# Swapping side chains in a nanobody against an Endozoicomonas STAS domain-containing protein

The target, a STAS domain-containing protein from Endozoicomonas: MSLERLEPGHYTLRGIVTFDNAAVVEQTGRELLLNELTAGQPQIRISLKELHQGDSATLSVCLSWLRLSGNFDTIFCFSDIPVELQALAKVCGIDNLLEASSCPVS

The starting binder, a 122-residue nanobody: DVQLVESGGGLVQPGGSLRLSCAASGFTGPVILMGWFRQAPGKEREFIGAIIIKNGETFYAVSEKGRFTISRDNSKNTLYLQMNSLRPEDTAVYYCAAVERDSEDGKLYLYWGQGTLVTVSS

The site combines a helical stretch of the target, where nonpolar Val83, Ala87, Leu88 and Val91 sit among Glu84, Gln86 and Lys90, with a loop carrying Gln53, Gly54 and Asp55. The binder's CDR1, CDR3 and framework Phe37 meet the helix, while CDR2 reaches Glu84 and the loop.

Numbering is sequential along each chain and follows no antibody scheme. All structures and binding outcomes here are computed predictions, not measurements.

## Ile52 to Arg

The binder's Ile52, in CDR2, rests against target Glu84. For the Arg variant, the predicted strength of binding shrinks. A salt bridge looks plausible on paper, but no reliable pose emerges, so this spot may value nonpolar packing over complementary charge.

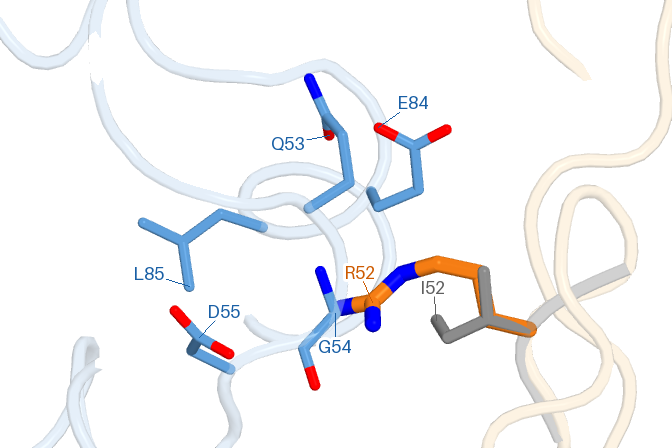
Ile52 to Arg, laid onto the earlier pose near target Asp55 and Glu84, with the old side chain gray, the new one orange and target residues blue. Here and below, any dashes link polar atoms that lie close in one sampled model; the discussion ignores those that don't recur across predictions.

## Asn55 to Gln

Asn55 in CDR2 has no stable contact with the target. The swap to Gln is classed as neutral for predicted affinity. The longer amide reaches target Glu84 and hydrogen bonds to it, perhaps gaining only what it costs in flexibility and hydration. It is not kept.

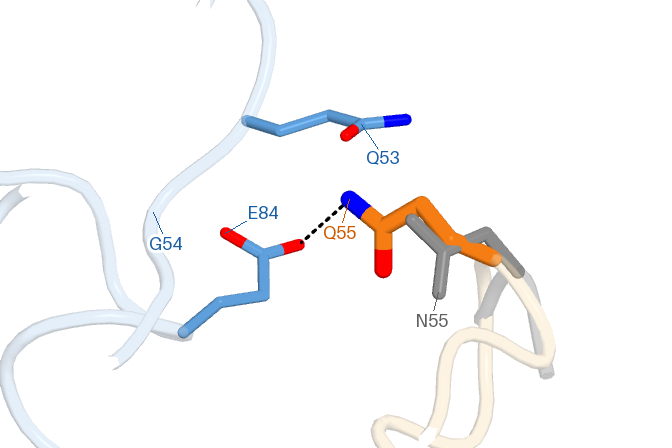
Asn55 to Gln, with target Gln53, Gly54 and Glu84.

## Glu57 to Asp and Leu108 to Thr

Glu57 in CDR2 sits near the like charge of target Asp55, and Leu108 in CDR3 covers target Val83, Gln86, Ala87 and Lys90. Together, the swaps decrease the binder's predicted affinity. The pose is uncertain, and either could be responsible: Asp keeps the negative charge, while Thr offers less nonpolar surface.

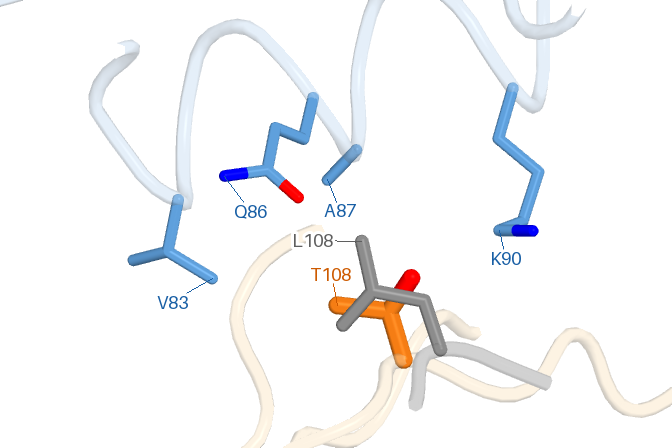
Leu108 to Thr, with target Val83, Gln86, Ala87 and Lys90.

## Ile52 to Tyr and Leu108 to Trp

Large aromatics replace the binder's Ile52, against target Glu84, and Leu108, on the target helix. This variant is predicted to be a far worse binder than the best design so far. It has no dependable pose. Trp may be too bulky, though this pair cannot separate the effects.

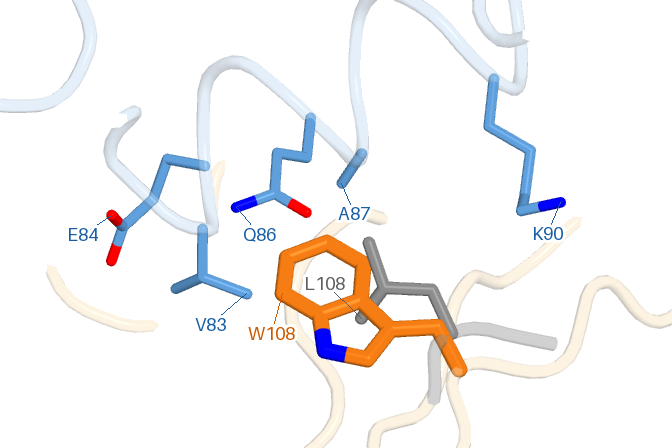
Leu108 to Trp, laid onto the earlier pose beside target Val83, Gln86, Ala87 and Lys90.

## Ile52 to Tyr and Arg101 to Leu

The same swap beside target Glu84 now comes with one at CDR3 Arg101, which only grazes target Val83. The predicted strength of binding persists at about the same level, and neither swap is kept.

Tyr52 packs against target Gly54 and Glu84 with hydrogen bonds to their backbone, while Leu101 makes no lasting contact. Binder Phe59 gains target Leu88, and binder Glu57 no longer sits close to target Asp55. These attractive-looking changes bring no net benefit, but the tolerance of Tyr points to Trp108 as the likelier problem in the previous variant.

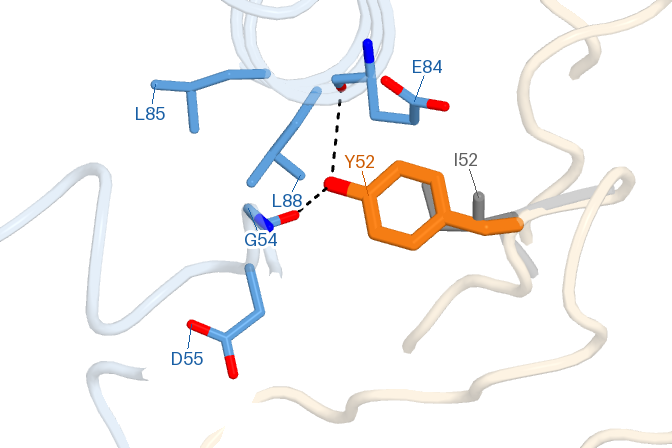
Ile52 to Tyr, with target Gly54, Glu84 and Leu88.

## Leu108 to Asp

The binder's Leu108 lies across the target helix, touching Lys90 as well as Val83, Gln86 and Ala87. The swap is computed to be affinity-reducing. No convincing pose results, and any attraction to Lys90 probably fails to repay the loss of nonpolar packing.

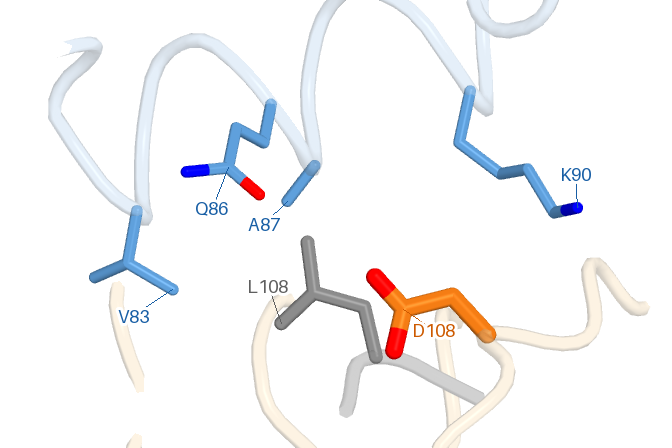
Leu108 to Asp, with target Val83, Ala87 and Lys90.

## Lys54 to Asn and Leu108 to Trp

Lys54 in CDR2 just brushes target Glu84, while binder Leu108 lies on the helix. Within the binder, these changes decrease the expected affinity. The pose is unresolved. Both variants carrying Trp108 fare poorly, which suggests crowding, although neither isolates it.

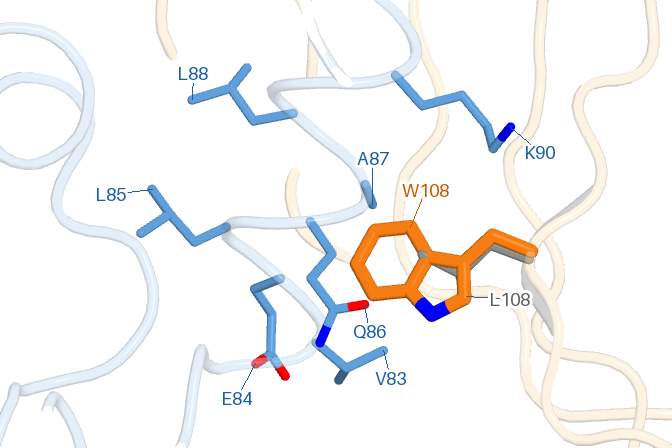
Leu108 to Trp, overlaid on the earlier pose near target Val83, Gln86, Ala87 and Lys90.

## Leu33 to Tyr

Leu33 in CDR1 nestles against target Ala87, Leu88 and Val91. The Tyr variant is modeled as a far worse binder than the best design so far. It cannot be placed with confidence, plausibly because a large ring with a polar tip fits this nonpolar patch badly.

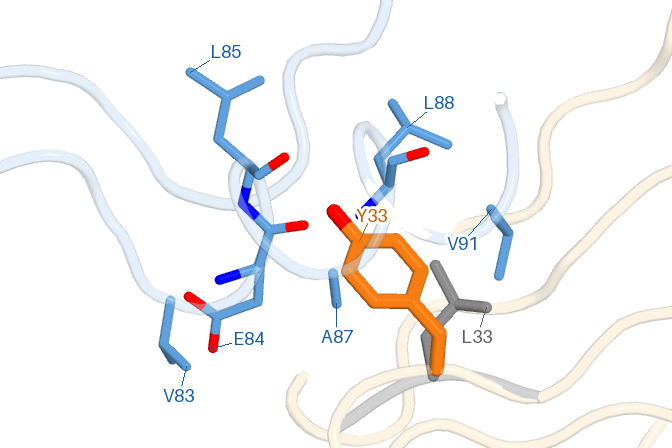
Leu33 to Tyr, laid onto the earlier pose by target Ala87, Leu88 and Val91.

## Leu33 to Phe

Here a ring without a hydroxyl replaces the binder's Leu33 on that same patch. For this variant, the predicted strength of binding shrinks. Again there is no trustworthy pose. Ring bulk alone seems costly, and the hydroxyl may explain the larger loss with Tyr.

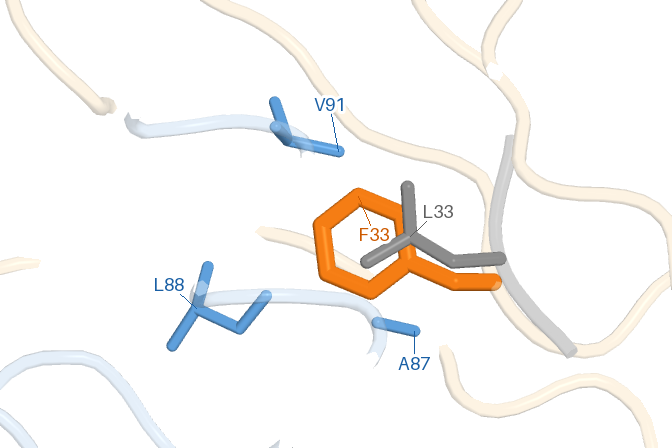
Leu33 to Phe, with target Ala87, Leu88 and Val91.

## Ile52 to Phe and Lys54 to Ser

Both CDR2 residues face target Glu84, Ile52 packing against it and Lys54 touching lightly. The pair is predicted to be affinity-enhancing and replaces the starting sequence as the best design so far.

Phe52 and Ser54 make much the same contacts as their predecessors, while binder Glu57 loses its close approach to target Asp55. Better ring packing or eased repulsion might help, although that approach also vanishes in the neutral Tyr52 variant. Neither swap can take the credit alone.

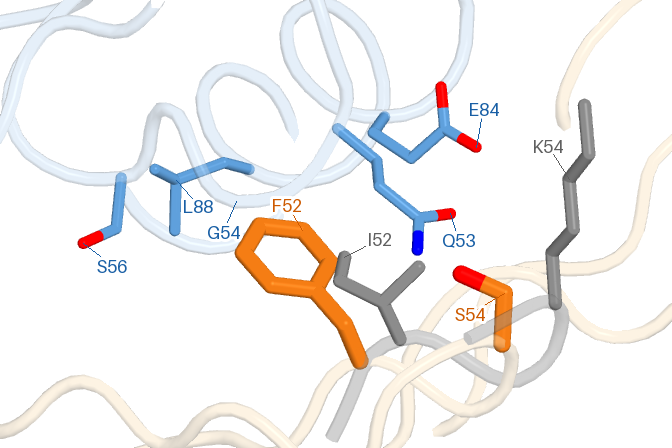
Ile52 to Phe and Lys54 to Ser, with target Gly54, Glu84 and Leu88.

## Ile32 to Thr

Ile32 in CDR1 contacts target Val83, Glu84 and Ala87. The change to Thr decreases the binder's computed affinity. With the pose in doubt, a reasonable guess is that a hydroxyl is a poor substitute for hydrocarbon here.

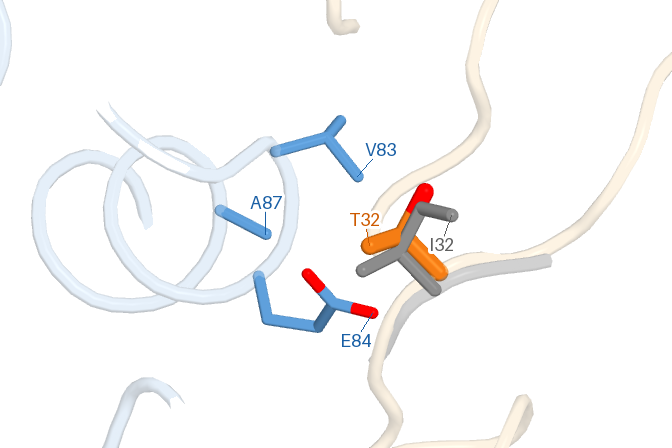
Ile32 to Thr, with target Val83, Glu84 and Ala87.

## Asn55 to Asp

The binder's Asn55 now lightly touches target Gln53. The Asp variant is expected to bind far worse than the best design so far, and it has no reliable pose. Since the shape hardly changes and uncharged Gln was tolerated earlier, the likely cause is added negative charge near target Asp55 and Glu84.

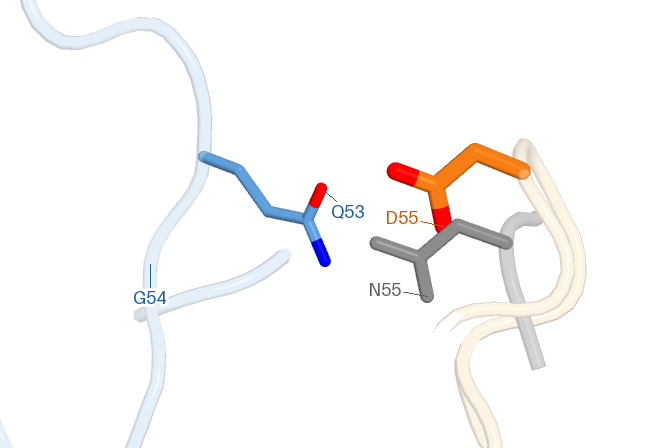
Asn55 to Asp, with target Gln53 and Gly54.

## Ile32 to Val and Arg101 to Asn

Binder Ile32 sits on target Val83, Glu84 and Ala87, and binder Arg101 skims Val83. With both swapped, the modeled strength of binding holds roughly steady. Val32 and Asn101 retain those contacts, although binder Leu33 loses target Leu88. Val is about the size of Thr, so position 32 seems more sensitive to polarity than to a little trimming. Neither swap is carried forward.

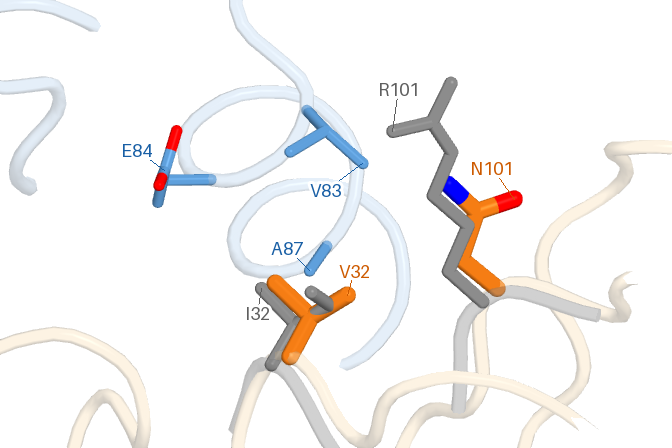
Ile32 to Val and Arg101 to Asn, with target Val83, Glu84 and Ala87.

## Phe52 to His

The binder's Phe52 leans on target Glu84. The prediction classes His as strongly affinity-reducing, with no settled pose. Its smaller, more polar ring probably cannot supply the nonpolar surface that Ile, Phe and Tyr offer, which also fits the Arg result.

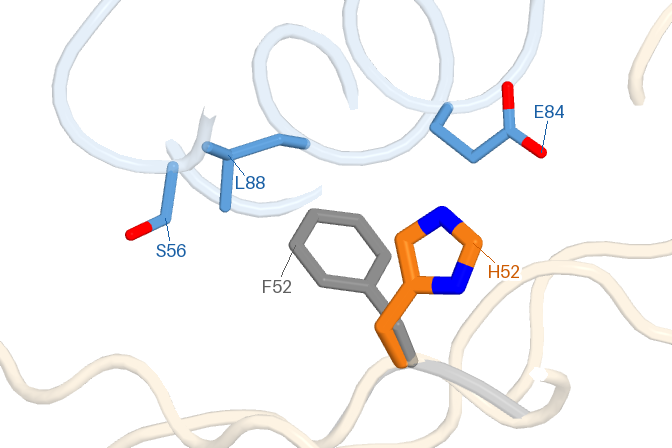
Phe52 to His, laid onto the earlier pose near target Ser56, Glu84 and Leu88.

## Leu108 to Asp, with Phe52 and Ser54 in place

Binder Leu108 still covers target Val83, Gln86, Ala87 and Lys90. In this background, the swap sharply decreases predicted affinity and again leaves the pose uncertain. The revised CDR2 apparently cannot compensate for lost packing on the helix.

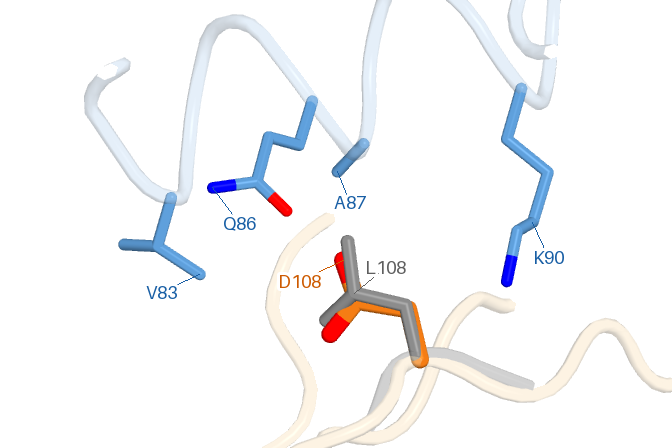
Leu108 to Asp, with target Val83, Gln86, Ala87 and Lys90.

## Glu57 to Tyr

Binder Glu57, originally close to target Asp55, now has no consistent contact. The Tyr variant is predicted to be a better binder than the best design so far, and it is kept.

Tyr57 packs against target Gln53 and Asp55 and hydrogen bonds to Asp55, while binder Arg101 settles onto target Val83. The gain probably comes from replacing an acid near an acidic loop with a side chain that can both cover the loop and donate a hydrogen bond.

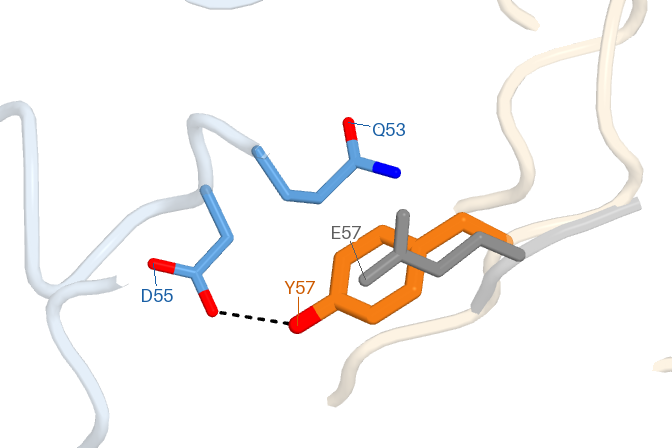
Glu57 to Tyr, with the old binder laid onto the new pose beside target Gln53 and Asp55.

## Leu110 to Val

Leu110 in CDR3 touches target Lys90 and Val91. For the Val variant, the predicted strength of binding grows greatly, and the swap is carried forward.

Val110 keeps the same partners, and the new contacts appear in the binder's framework: Phe37 meets target Cys92, Phe47 meets target Leu88, and Lys65 meets target Phe19. The shorter side chain may let this whole face of the nanobody seat more closely.

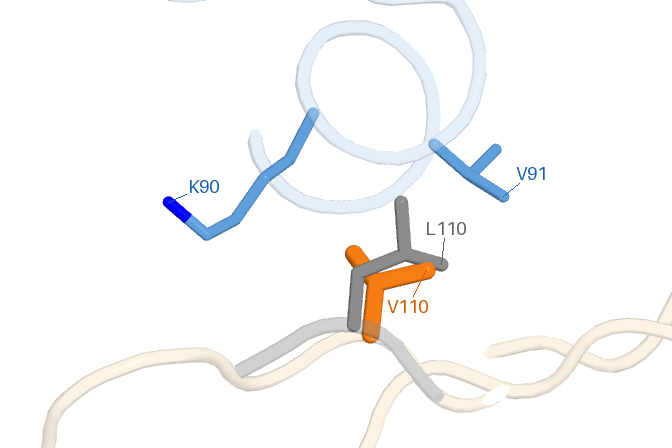
Leu110 to Val, with target Lys90 and Val91.

## Phe59 to Tyr

Phe59 in CDR2 lies against target Asp55, Ser56 and Leu88. Adding the hydroxyl is computed to be strongly affinity-reducing.

Tyr59 keeps target Ser56 and Leu88 but trades Asp55 for target Ala57. Binder Ile32 loses target Glu84, and binder Asn55 loses a hydrogen bond to target Gln53. Making room for the hydroxyl may shift the binder enough to disturb both CDR1 and CDR2.

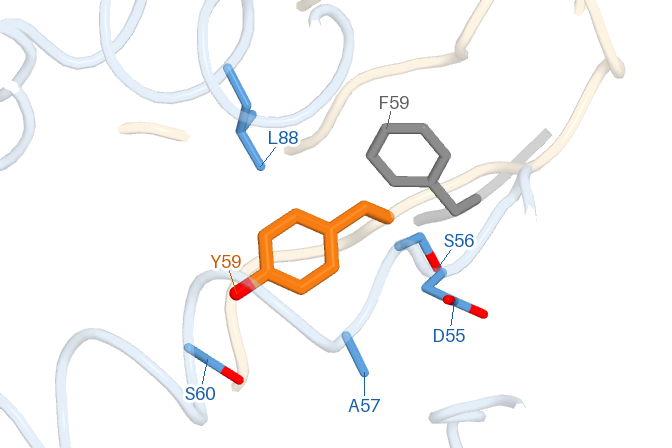
Phe59 to Tyr, with target Asp55, Ser56, Ala57 and Leu88.

## Tyr57 to Asp and Val110 to Leu

Binder Tyr57 engages target Gln53 and Asp55, and binder Val110 touches target Lys90 and Val91. Together, the swaps greatly decrease predicted affinity.

Asp57 hydrogen bonds to target Gln53 but gives up Asp55, and Leu110 retains only Lys90. Binder Leu33 gains target Ala87 and Val91, but binder Phe37, Phe47 and Asn55 lose their links to target Cys92, Leu88 and Gln53, respectively. Renewed negative charge and poorer framework seating may both contribute.

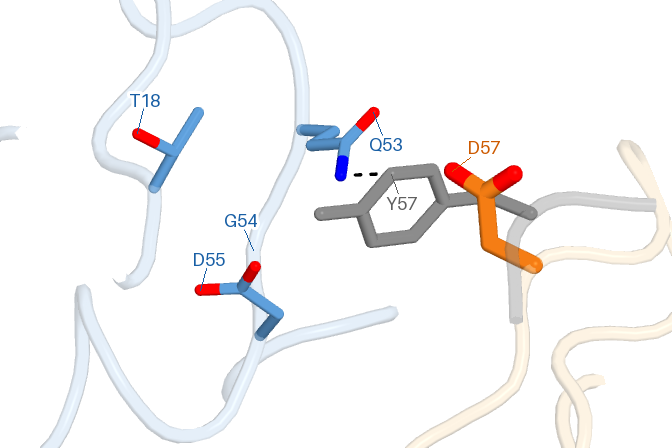
Tyr57 to Asp, with target Thr18, Gln53, Gly54 and Asp55.

## What this target wants from a binder

The best design overall carries Ile52 to Phe, Lys54 to Ser, Glu57 to Tyr and Leu110 to Val. It is predicted to bind far better than the start, with a confidently modeled interface.

Its sequence: DVQLVESGGGLVQPGGSLRLSCAASGFTGPVILMGWFRQAPGKEREFIGAIFISNGYTFYAVSEKGRFTISRDNSKNTLYLQMNSLRPEDTAVYYCAAVERDSEDGKLYVYWGQGTLVTVSS

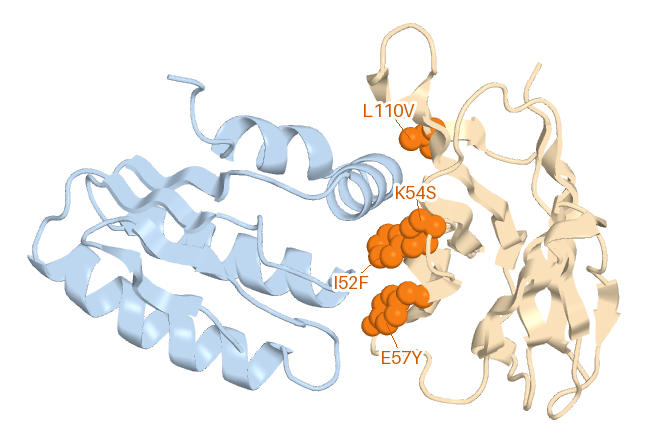
The whole final complex, with the target pale blue, the binder pale orange and side chains that differ from the start as orange spheres.

On the target helix, the predictions favor modestly sized aliphatic side chains: Ile or Val at binder position 32, Leu at 33 and 108, and Val at 110. The binder's Val99 and framework Phe37, Phe47 and Trp112 extend this nonpolar cover, while its Val62 and Lys65 rest on target Phe19.

Around target Asp55 and Glu84, they favor uncharged CDR2 side chains. Phe52 and Phe59 provide packing, and Tyr57 adds a hydrogen bond to Asp55. In the final model, binder Ser54 and Asn55 hydrogen bond to target Glu84 and Gln53, respectively.

The predictions argue against aromatics at binder position 33, Thr at 32, Arg or His at 52, Tyr at 59, and Asp at 55 or 108. Acids at 57 and Thr or Trp at 108 also look unfavorable, though much of that evidence comes from paired swaps. An opposite charge nearby is a poor reason to give up nonpolar packing on this target.